Substitutions in a minibinder against a bacterial nucleotidyl transferase domain

The starting design is an 89-residue minibinder that finds no dependable modelled position on its target, a bacterial polymerase nucleotidyl transferase domain-containing protein. All structures and binding outcomes here are computed predictions, not measurements.

Target sequence: MPETKIIEVVKELNKIVKESYEGFIGSYLYGSQVKGTAHKESDIDIVLLFNSELTHRQERDLAGIIGNVEYKYDVFIDYHPYTMQQLKRNPFYYESVVEEGKYFDREAA

Starting design: MTPEEKAERLKELIKENGLEIPPINIGSGVGLFEQLENDEDKEKLAKILSEVLGVKVIVPKTEEDKDKVFEIAKKYFKVFFLLQRKLKQ

A model of the two together, with the target as the first chain:
């Protein structure tokens, strides 16, 4: 089960991304934070789910948003903006993210 | 140099050159340049980044340039993350 601080990070990120991106659907927290193997310096692994692929400009803007959240919480966020179609292309990754991960819908802020 | 040593060197050179870069929107790489008000400071930053990272970094003017700077920021993401943390001081 993820720590309270990590849940706060994901919810704040959802809030900011929702305000900036109409196509944002929600996010999946996965990896060590959900498997119970996280330690103090562990990355936060997150997929940001969108209804269509981001443009290059949108990706650059997103990187800035991620950095601001990393700064605020003193954490490292290993993020990937994907569509559901992109996730389904790799069944092992789909399992790790969607089936084993924790989902925070667009309104989970 | 390790990512930590590179980030520390970048902080030192930024200070030595009188650049004032708030630790905001650093993650794209392009945000570093956009926070500087004049072309002279932007050129200083490009030289500093080029020296420390060991790759050519230009002042981004076109969307293509911005994409090139972003690709560098992604490649050296740990350095930029650590730099942001150091600039918080």
């Amino acid at each position: 089960m993820p720590e309270t601080k990590i849940i706060e990070v994901v919810k704040e990120l959802n809030k900011i991304v929702k305000e900036s991106y109409e196509g944002f659907i929600g996010s999946y927290l996965y990896g060590s934070q959900v498997k119970g193997t996280a330690h103090k310096e562990s990355d936060i692994d997150i997929v940001l789910l969108f209804n269509s692929e981001l443009t290059h400009r949108q990706e650059r803007d997103l990187a800035g948003i991620i950095g601001n959240v990393e700064y605020k919480y003193d954490v490292f966020i290993d993020y990937h903006p994907y569509t559901m179609q992109q996730l389904k292309r790799n069944p092992f990754y789909y399992e790790s993210v969607v089936e084993e991960g924790k989902y925070f819908d667009r309104e989970a802020a | 140099m390790t990512p930590e040593e590179k980030a520390e060197r970048l902080k030192e050179l930024i200070k030595e050159n009188g650049l004032e870069i708030p630790p905001i929107n650093i993650g794209s790489g392009v945000g570093l340049f956009e926070q500087l008000e004049n072309d002279e400071d932007k050129e200083k930053l490009a030289k500093i980044l080029s020296e420390v990272l060991g790759v050519k970094v230009i002042v981004p003017k076109t969307e293509e340039d911005k994409d090139k700077v972003f690709e560098i920021a992604k490649k050296y993401f740990k350095v930029f993350f650590l730099l942001q943390r150091k600039l918080k001081q």

Relative to the starting design, E63Q with F70T seems to disfavor complex formation in the model. Both substitutions lie in the binder's fourth helix, removing a charge and an aromatic ring. Neither design docks convincingly, so contacts offer no explanation.

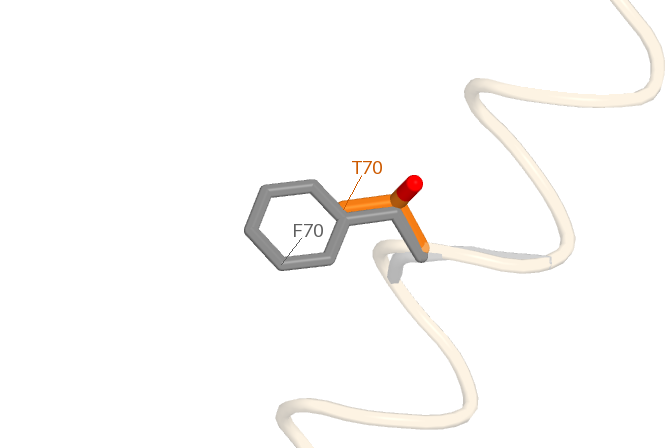
F70T, with the old binder laid onto the new pose, the old side chain gray and the new orange; no target residue (otherwise blue) is near enough to draw. Here and below, any dashes link polar atoms that lie close in one sampled model; the text goes by what most predictions agree on, which may be fewer bonds.

The binder bearing S28N and F77K is predicted to stick far better than the starting design. A defined pose appears, with loop residue Asn28 against the target's Arg60. Lys77, in the fourth helix, forms a salt bridge with target Glu70, lies against Phe76 and Tyr79, and hydrogen-bonds to the Ile77 backbone. Lysine plausibly suits this pocket because it offers both a greasy stem and a charged tip, though the substitutions' shares cannot be separated. Both are carried forward.

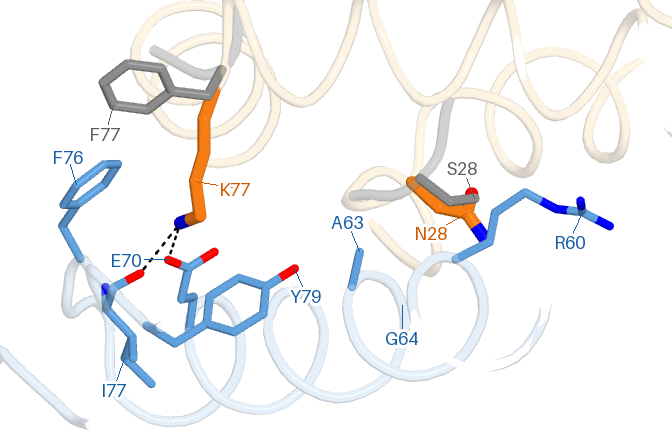
F77K and S28N with target Arg60, Glu70, Phe76, Ile77 and Tyr79.

The E63R and K77S mutant is predicted to engage the target far less strongly than the best design so far. Binder Glu63 pairs with target Arg57 and Arg60, whereas arginine, probably repelled, makes no lasting contact. Ser77 keeps only the target's Phe76, and binder Asn25 and Lys66 also lose contacts.

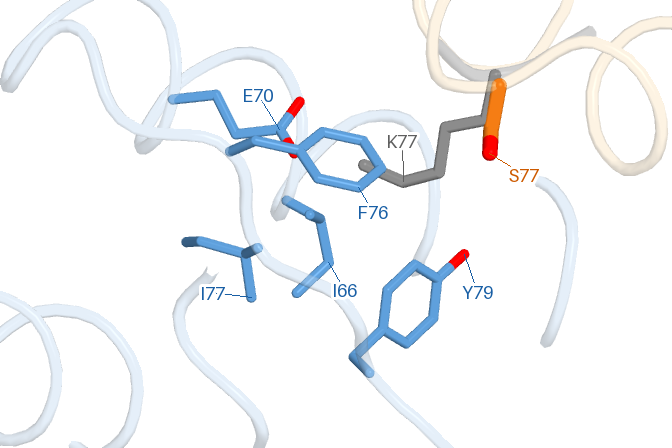
K77S with target Glu70, Phe76, Ile77 and Tyr79.

Predicted affinity following K78I and F81W turns out about the same, and neither is kept. In the fourth helix, Ile78 touches target Phe76 as lysine does. Trp81 retains phenylalanine's contacts with target Glu70, Val75 and Phe76 and adds a hydrogen bond to the Val75 backbone, while binder Lys77 loses target Tyr79.

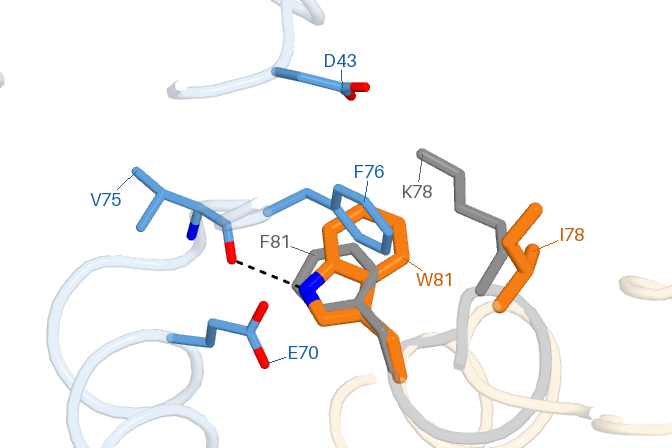
F81W and K78I with target Glu70, Val75 and Phe76.

In silico, F70V with F81W should lower affinity. Binder Phe70 covers Glu59, Arg60 and Ala63 on a target helix, but the smaller valine reaches only Arg60. Trp81 behaves as in the preceding mutant, making the lost coverage the likelier cause.

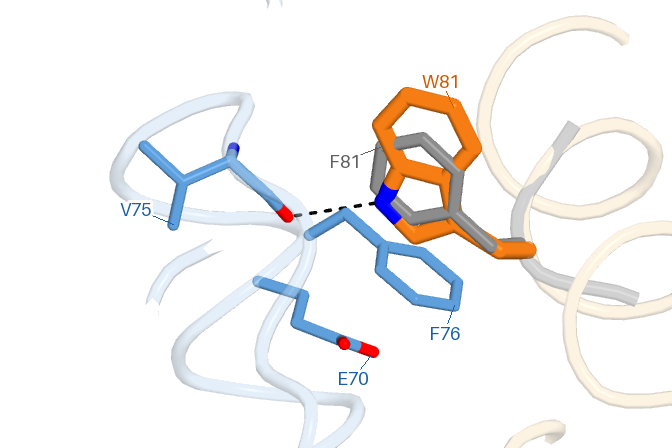
F81W with target Glu70, Val75 and Phe76.

Relative to the best design so far, K66Q with R85E seems to strongly disfavor the modelled complex. Gln66 replaces a like-charge encounter with target Arg60 by a hydrogen bond, which looks harmless. Near the end of the same helix, Glu85 trades arginine's salt bridges to target Glu41 and Asp74 for likely repulsion from Asp74. Binder Lys88 picks up Asp74, apparently without compensating.

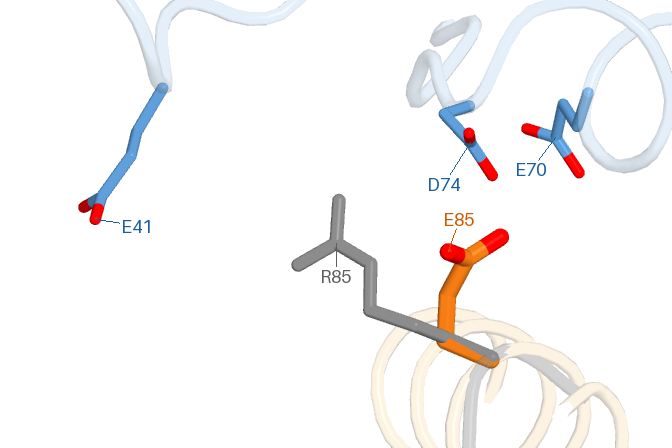
R85E with target Glu41, Glu70 and Asp74.

The binder bearing P23V and E63M is expected to stick far worse. Loop residue Pro23 rests on target Tyr71, and Glu63 holds the target's two arginines. With valine and uncharged methionine in their places, no reliable pose remains, and either loss could be responsible.

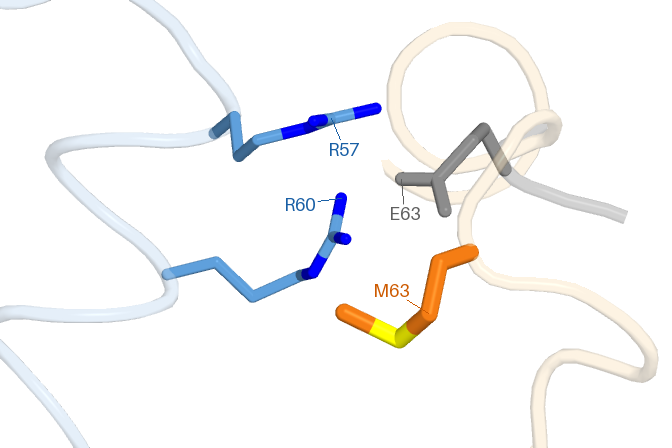
E63M, laid onto the earlier design's pose, with target Arg57 and Arg60.

The E63K and F70Y mutant engages the target less strongly in the model. Tyr70 preserves phenylalanine's contacts, while Lys63 gives up the salt bridges and only grazes target Arg60. The charge reversal is the more plausible cause.

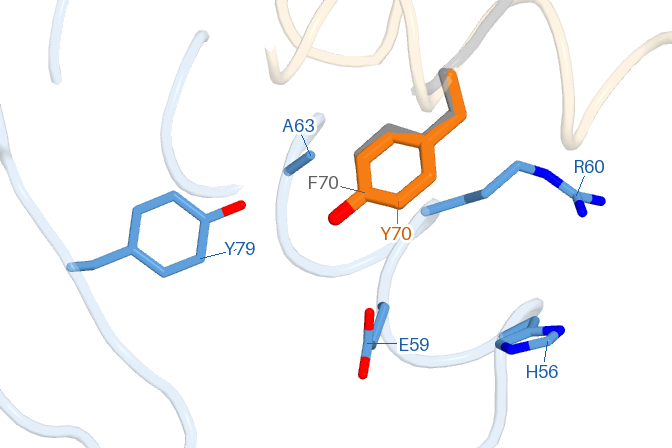
F70Y with target Glu59, Arg60 and Ala63.

Computed affinity following P3K and D67N turns out higher. Position 3, in the binder's first helix, has no persistent target contact before or after. In the fourth helix, Asn67 replaces aspartate's salt bridge to target Arg60 with a hydrogen bond. These contacts do not explain the gain. Both substitutions are carried forward, and binder Glu63 now pairs with Arg60 alone.

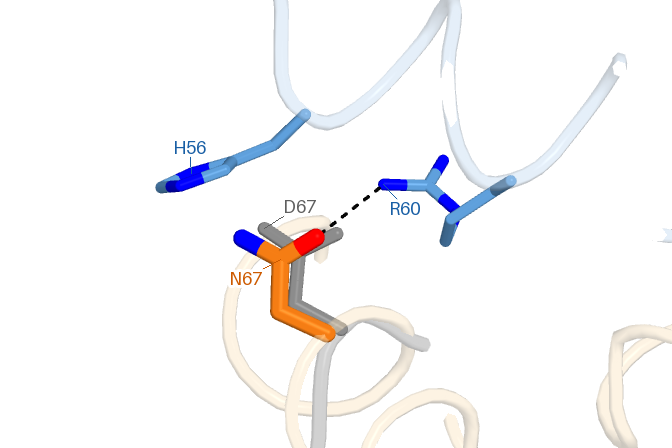
D67N with target His56 and Arg60.

In silico, K77A with R85T should lower affinity relative to this new best design so far. Ala77 retains only target Phe76, and Thr85 loses both salt bridges to the acidic loops. Binder Phe81 and Lys88 pick up target Asp74, which may soften the loss, while binder Asn25 loses a hydrogen bond to target Asn68.

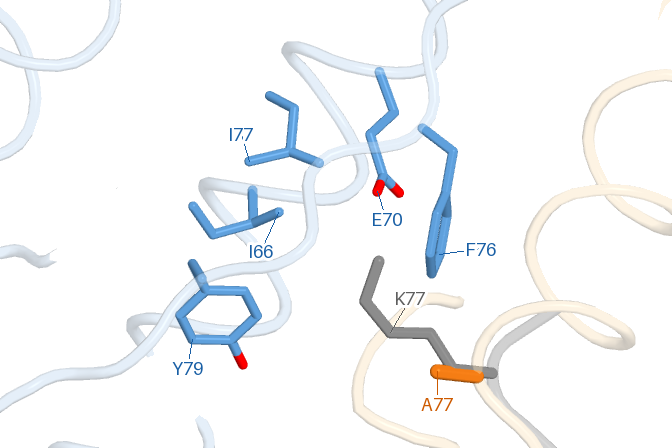
K77A with target Glu70, Phe76, Ile77 and Tyr79.

K77R with K88I seems to disfavor complex formation in the prediction. Arg77 reproduces lysine's contacts. At the binder's C-terminal end, Ile88 still touches target Tyr71 but lacks lysine's hydrogen bond to its backbone. That bond may matter, although arginine could also fit less well.

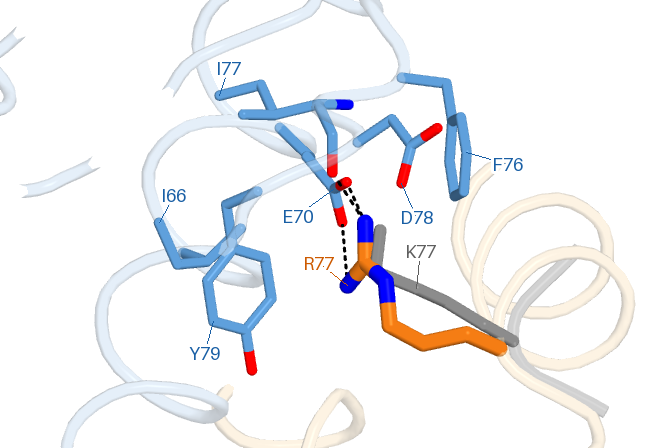
K77R with target Glu70, Phe76, Ile77 and Tyr79.

The binder bearing N25R and E63K is predicted to stick far worse. Loop residue Asn25 hydrogen-bonds to target Asn68 through both backbone and side chain, whereas arginine merely brushes it. Lys63 loses target Arg60. Binder Asn28 and Gln84 shed contacts too, and Ile24 meets target Tyr71, suggesting a wider shift.

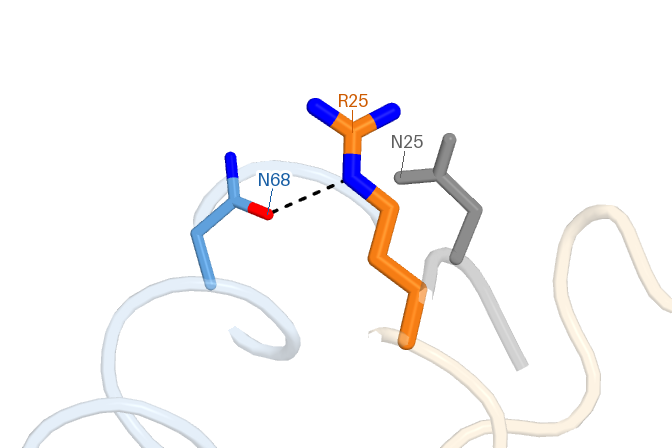
N25R, with the old binder laid onto the new pose, beside target Asn68.

The I24N and K77Y mutant engages the target far less strongly in the model. Loop position 24 goes from skimming target Asn68 to touching Tyr71, and neighboring Asn25 loses a hydrogen bond to Asn68. Tyr77 keeps the bond to the target's Ile77 backbone but loses Tyr79 and offers Glu70 a hydrogen bond in place of a salt bridge, probably a poor exchange.

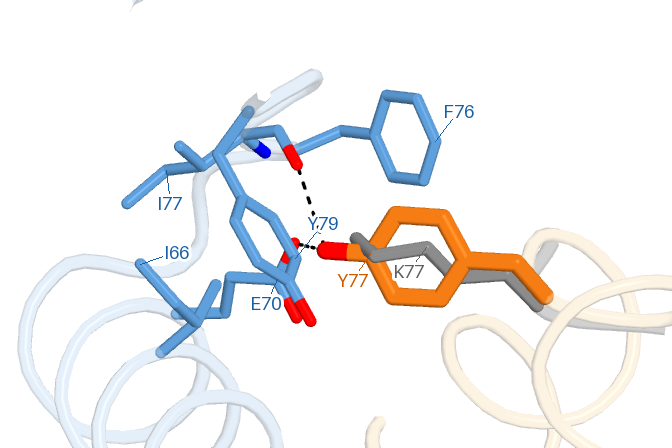
K77Y with target Glu70, Phe76, Ile77 and Tyr79.

Predicted affinity following K78V and Q84E turns out much lower. Val78 still meets target Phe76, though binder Lys77 loses target Tyr79. Glu84 stays against target Tyr71 but drops glutamine's hydrogen bond to the Gly67 backbone and brings negative charge near Glu70. Swapping a hydrogen-bond donor for an acid here is the likelier problem.

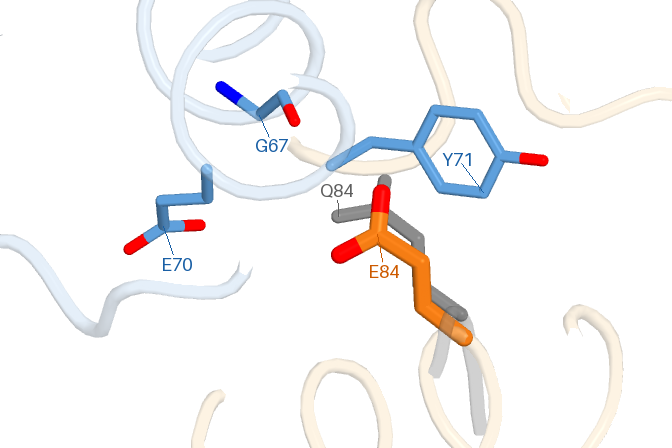
Q84E with target Gly67, Glu70 and Tyr71.

In silico, E63A with F81M should sharply lower affinity. Alanine cannot form the binder's salt bridge to target Arg60, and flexible methionine replaces the flat ring lying against target Glu70, Val75 and Phe76. The pose becomes uncertain, so the effects cannot be separated.

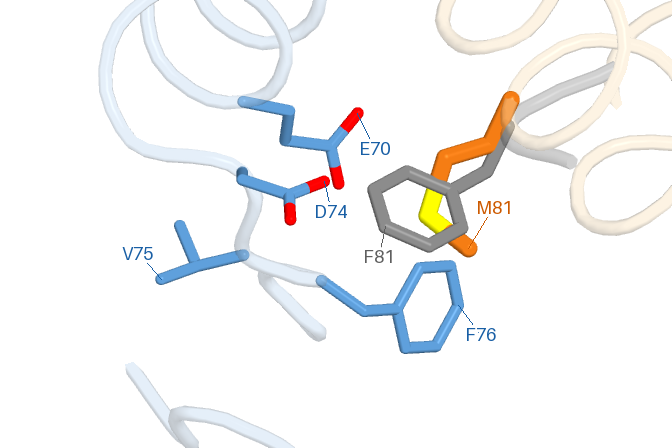
F81M with target Glu70, Asp74, Val75 and Phe76.

F81Y with K88V seems to strongly disfavor the modelled complex. Tyr81 keeps phenylalanine's contacts, but Val88 cannot hydrogen-bond to the target's Tyr71 backbone, and binder Arg85 loses target Glu41. Those polar losses may contribute, as might an awkwardly placed tyrosine hydroxyl.

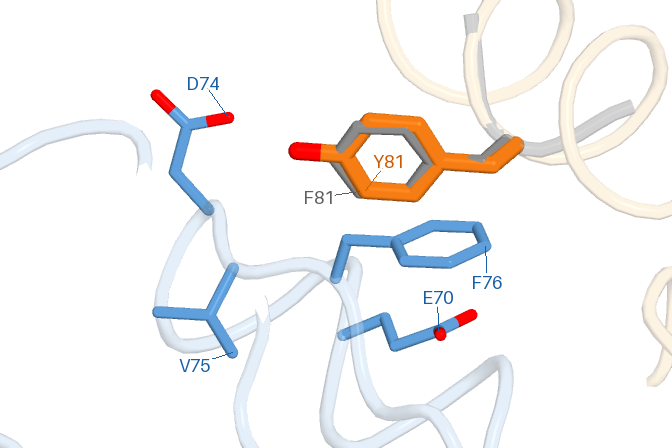
F81Y with target Glu70, Asp74, Val75 and Phe76.

The binder bearing K77F and R85A is expected to stick far worse. Restoring the original phenylalanine and shortening the arginine removes the charges that pair with target Glu70, Glu41 and Asp74. No trustworthy pose survives, consistent with these salt bridges anchoring the helix.

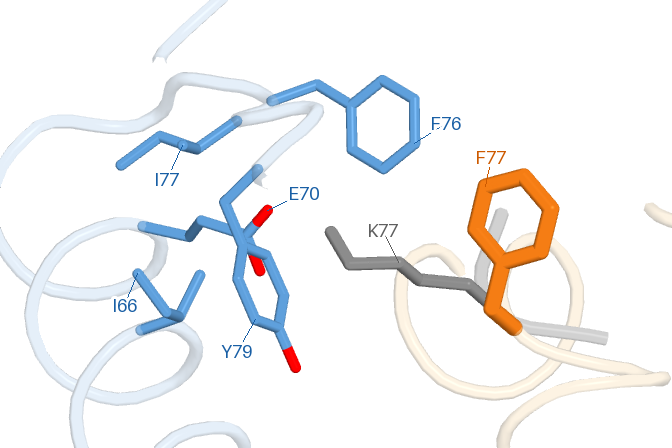
K77F with target Glu70, Phe76, Ile77 and Tyr79.

The I24Y and K77Y mutant is predicted to engage the target far less strongly. Tyr24 reaches target Tyr71, where isoleucine only skims Asn68. Tyr77 retains target Phe76, Tyr79 and the Ile77 backbone this time, yet again has no salt bridge to Glu70. Both Tyr77 mutants implicate the missing charge, though both also alter position 24.

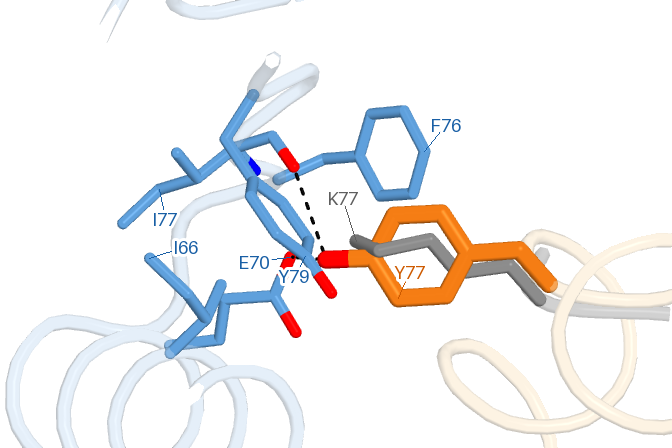
K77Y with target Glu70, Phe76, Ile77 and Tyr79.

Computed affinity following N67L and R85Q turns out lower. Leu67 exchanges asparagine's hydrogen bond to target Arg60 for contact with His56. Neutral Gln85 loses both salt bridges and hardly reaches target Asp74, which binder Lys88 takes up. Either polar loss could account for the decline.

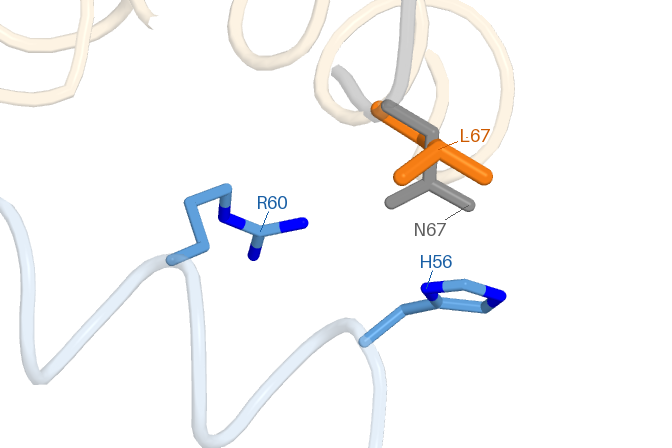
N67L with target His56 and Arg60.

The best design overall carries P3K, S28N, D67N and F77K. It has a confidently modelled interface and is predicted to bind far better than the start.

Final design: MTKEEKAERLKELIKENGLEIPPINIGNGVGLFEQLENDEDKEKLAKILSEVLGVKVIVPKTEEDKNKVFEIAKKYKKVFFLLQRKLKQ

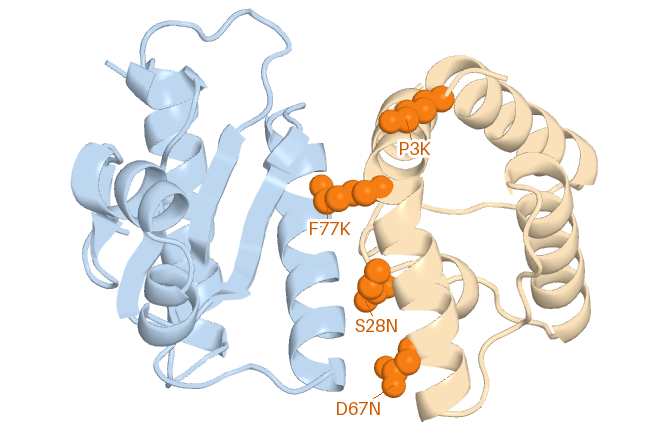
The final complex, with the target pale blue, the binder pale orange and the side chains that differ from the start as orange spheres.

The predictions favor a binder whose fourth helix matches the target's charges, although the paired substitutions leave each position's role an inference. Facing target Arg60, they favor acidic Glu63, polar Asn67 and an aromatic ring at position 70. Further along, they favor Lys77 reaching target Glu70 and the strand at Phe76, Ile77 and Tyr79, and Arg85 bridging to target Glu41 and Asp74. Position 81 suits phenylalanine, with tryptophan apparently tolerated. Binder Gln84 and Lys88 donate hydrogen bonds to the target backbone at Gly67 and Tyr71, while the binder's loop sets Pro23 on Tyr71, Asn25 on Asn68 and Asn28 on Arg60.

The predictions argue against removing or reversing the charge at binder positions 63 and 85, uncharged residues at 77, an acid at 84, a small side chain at 70, and hydrophobic replacements at 88.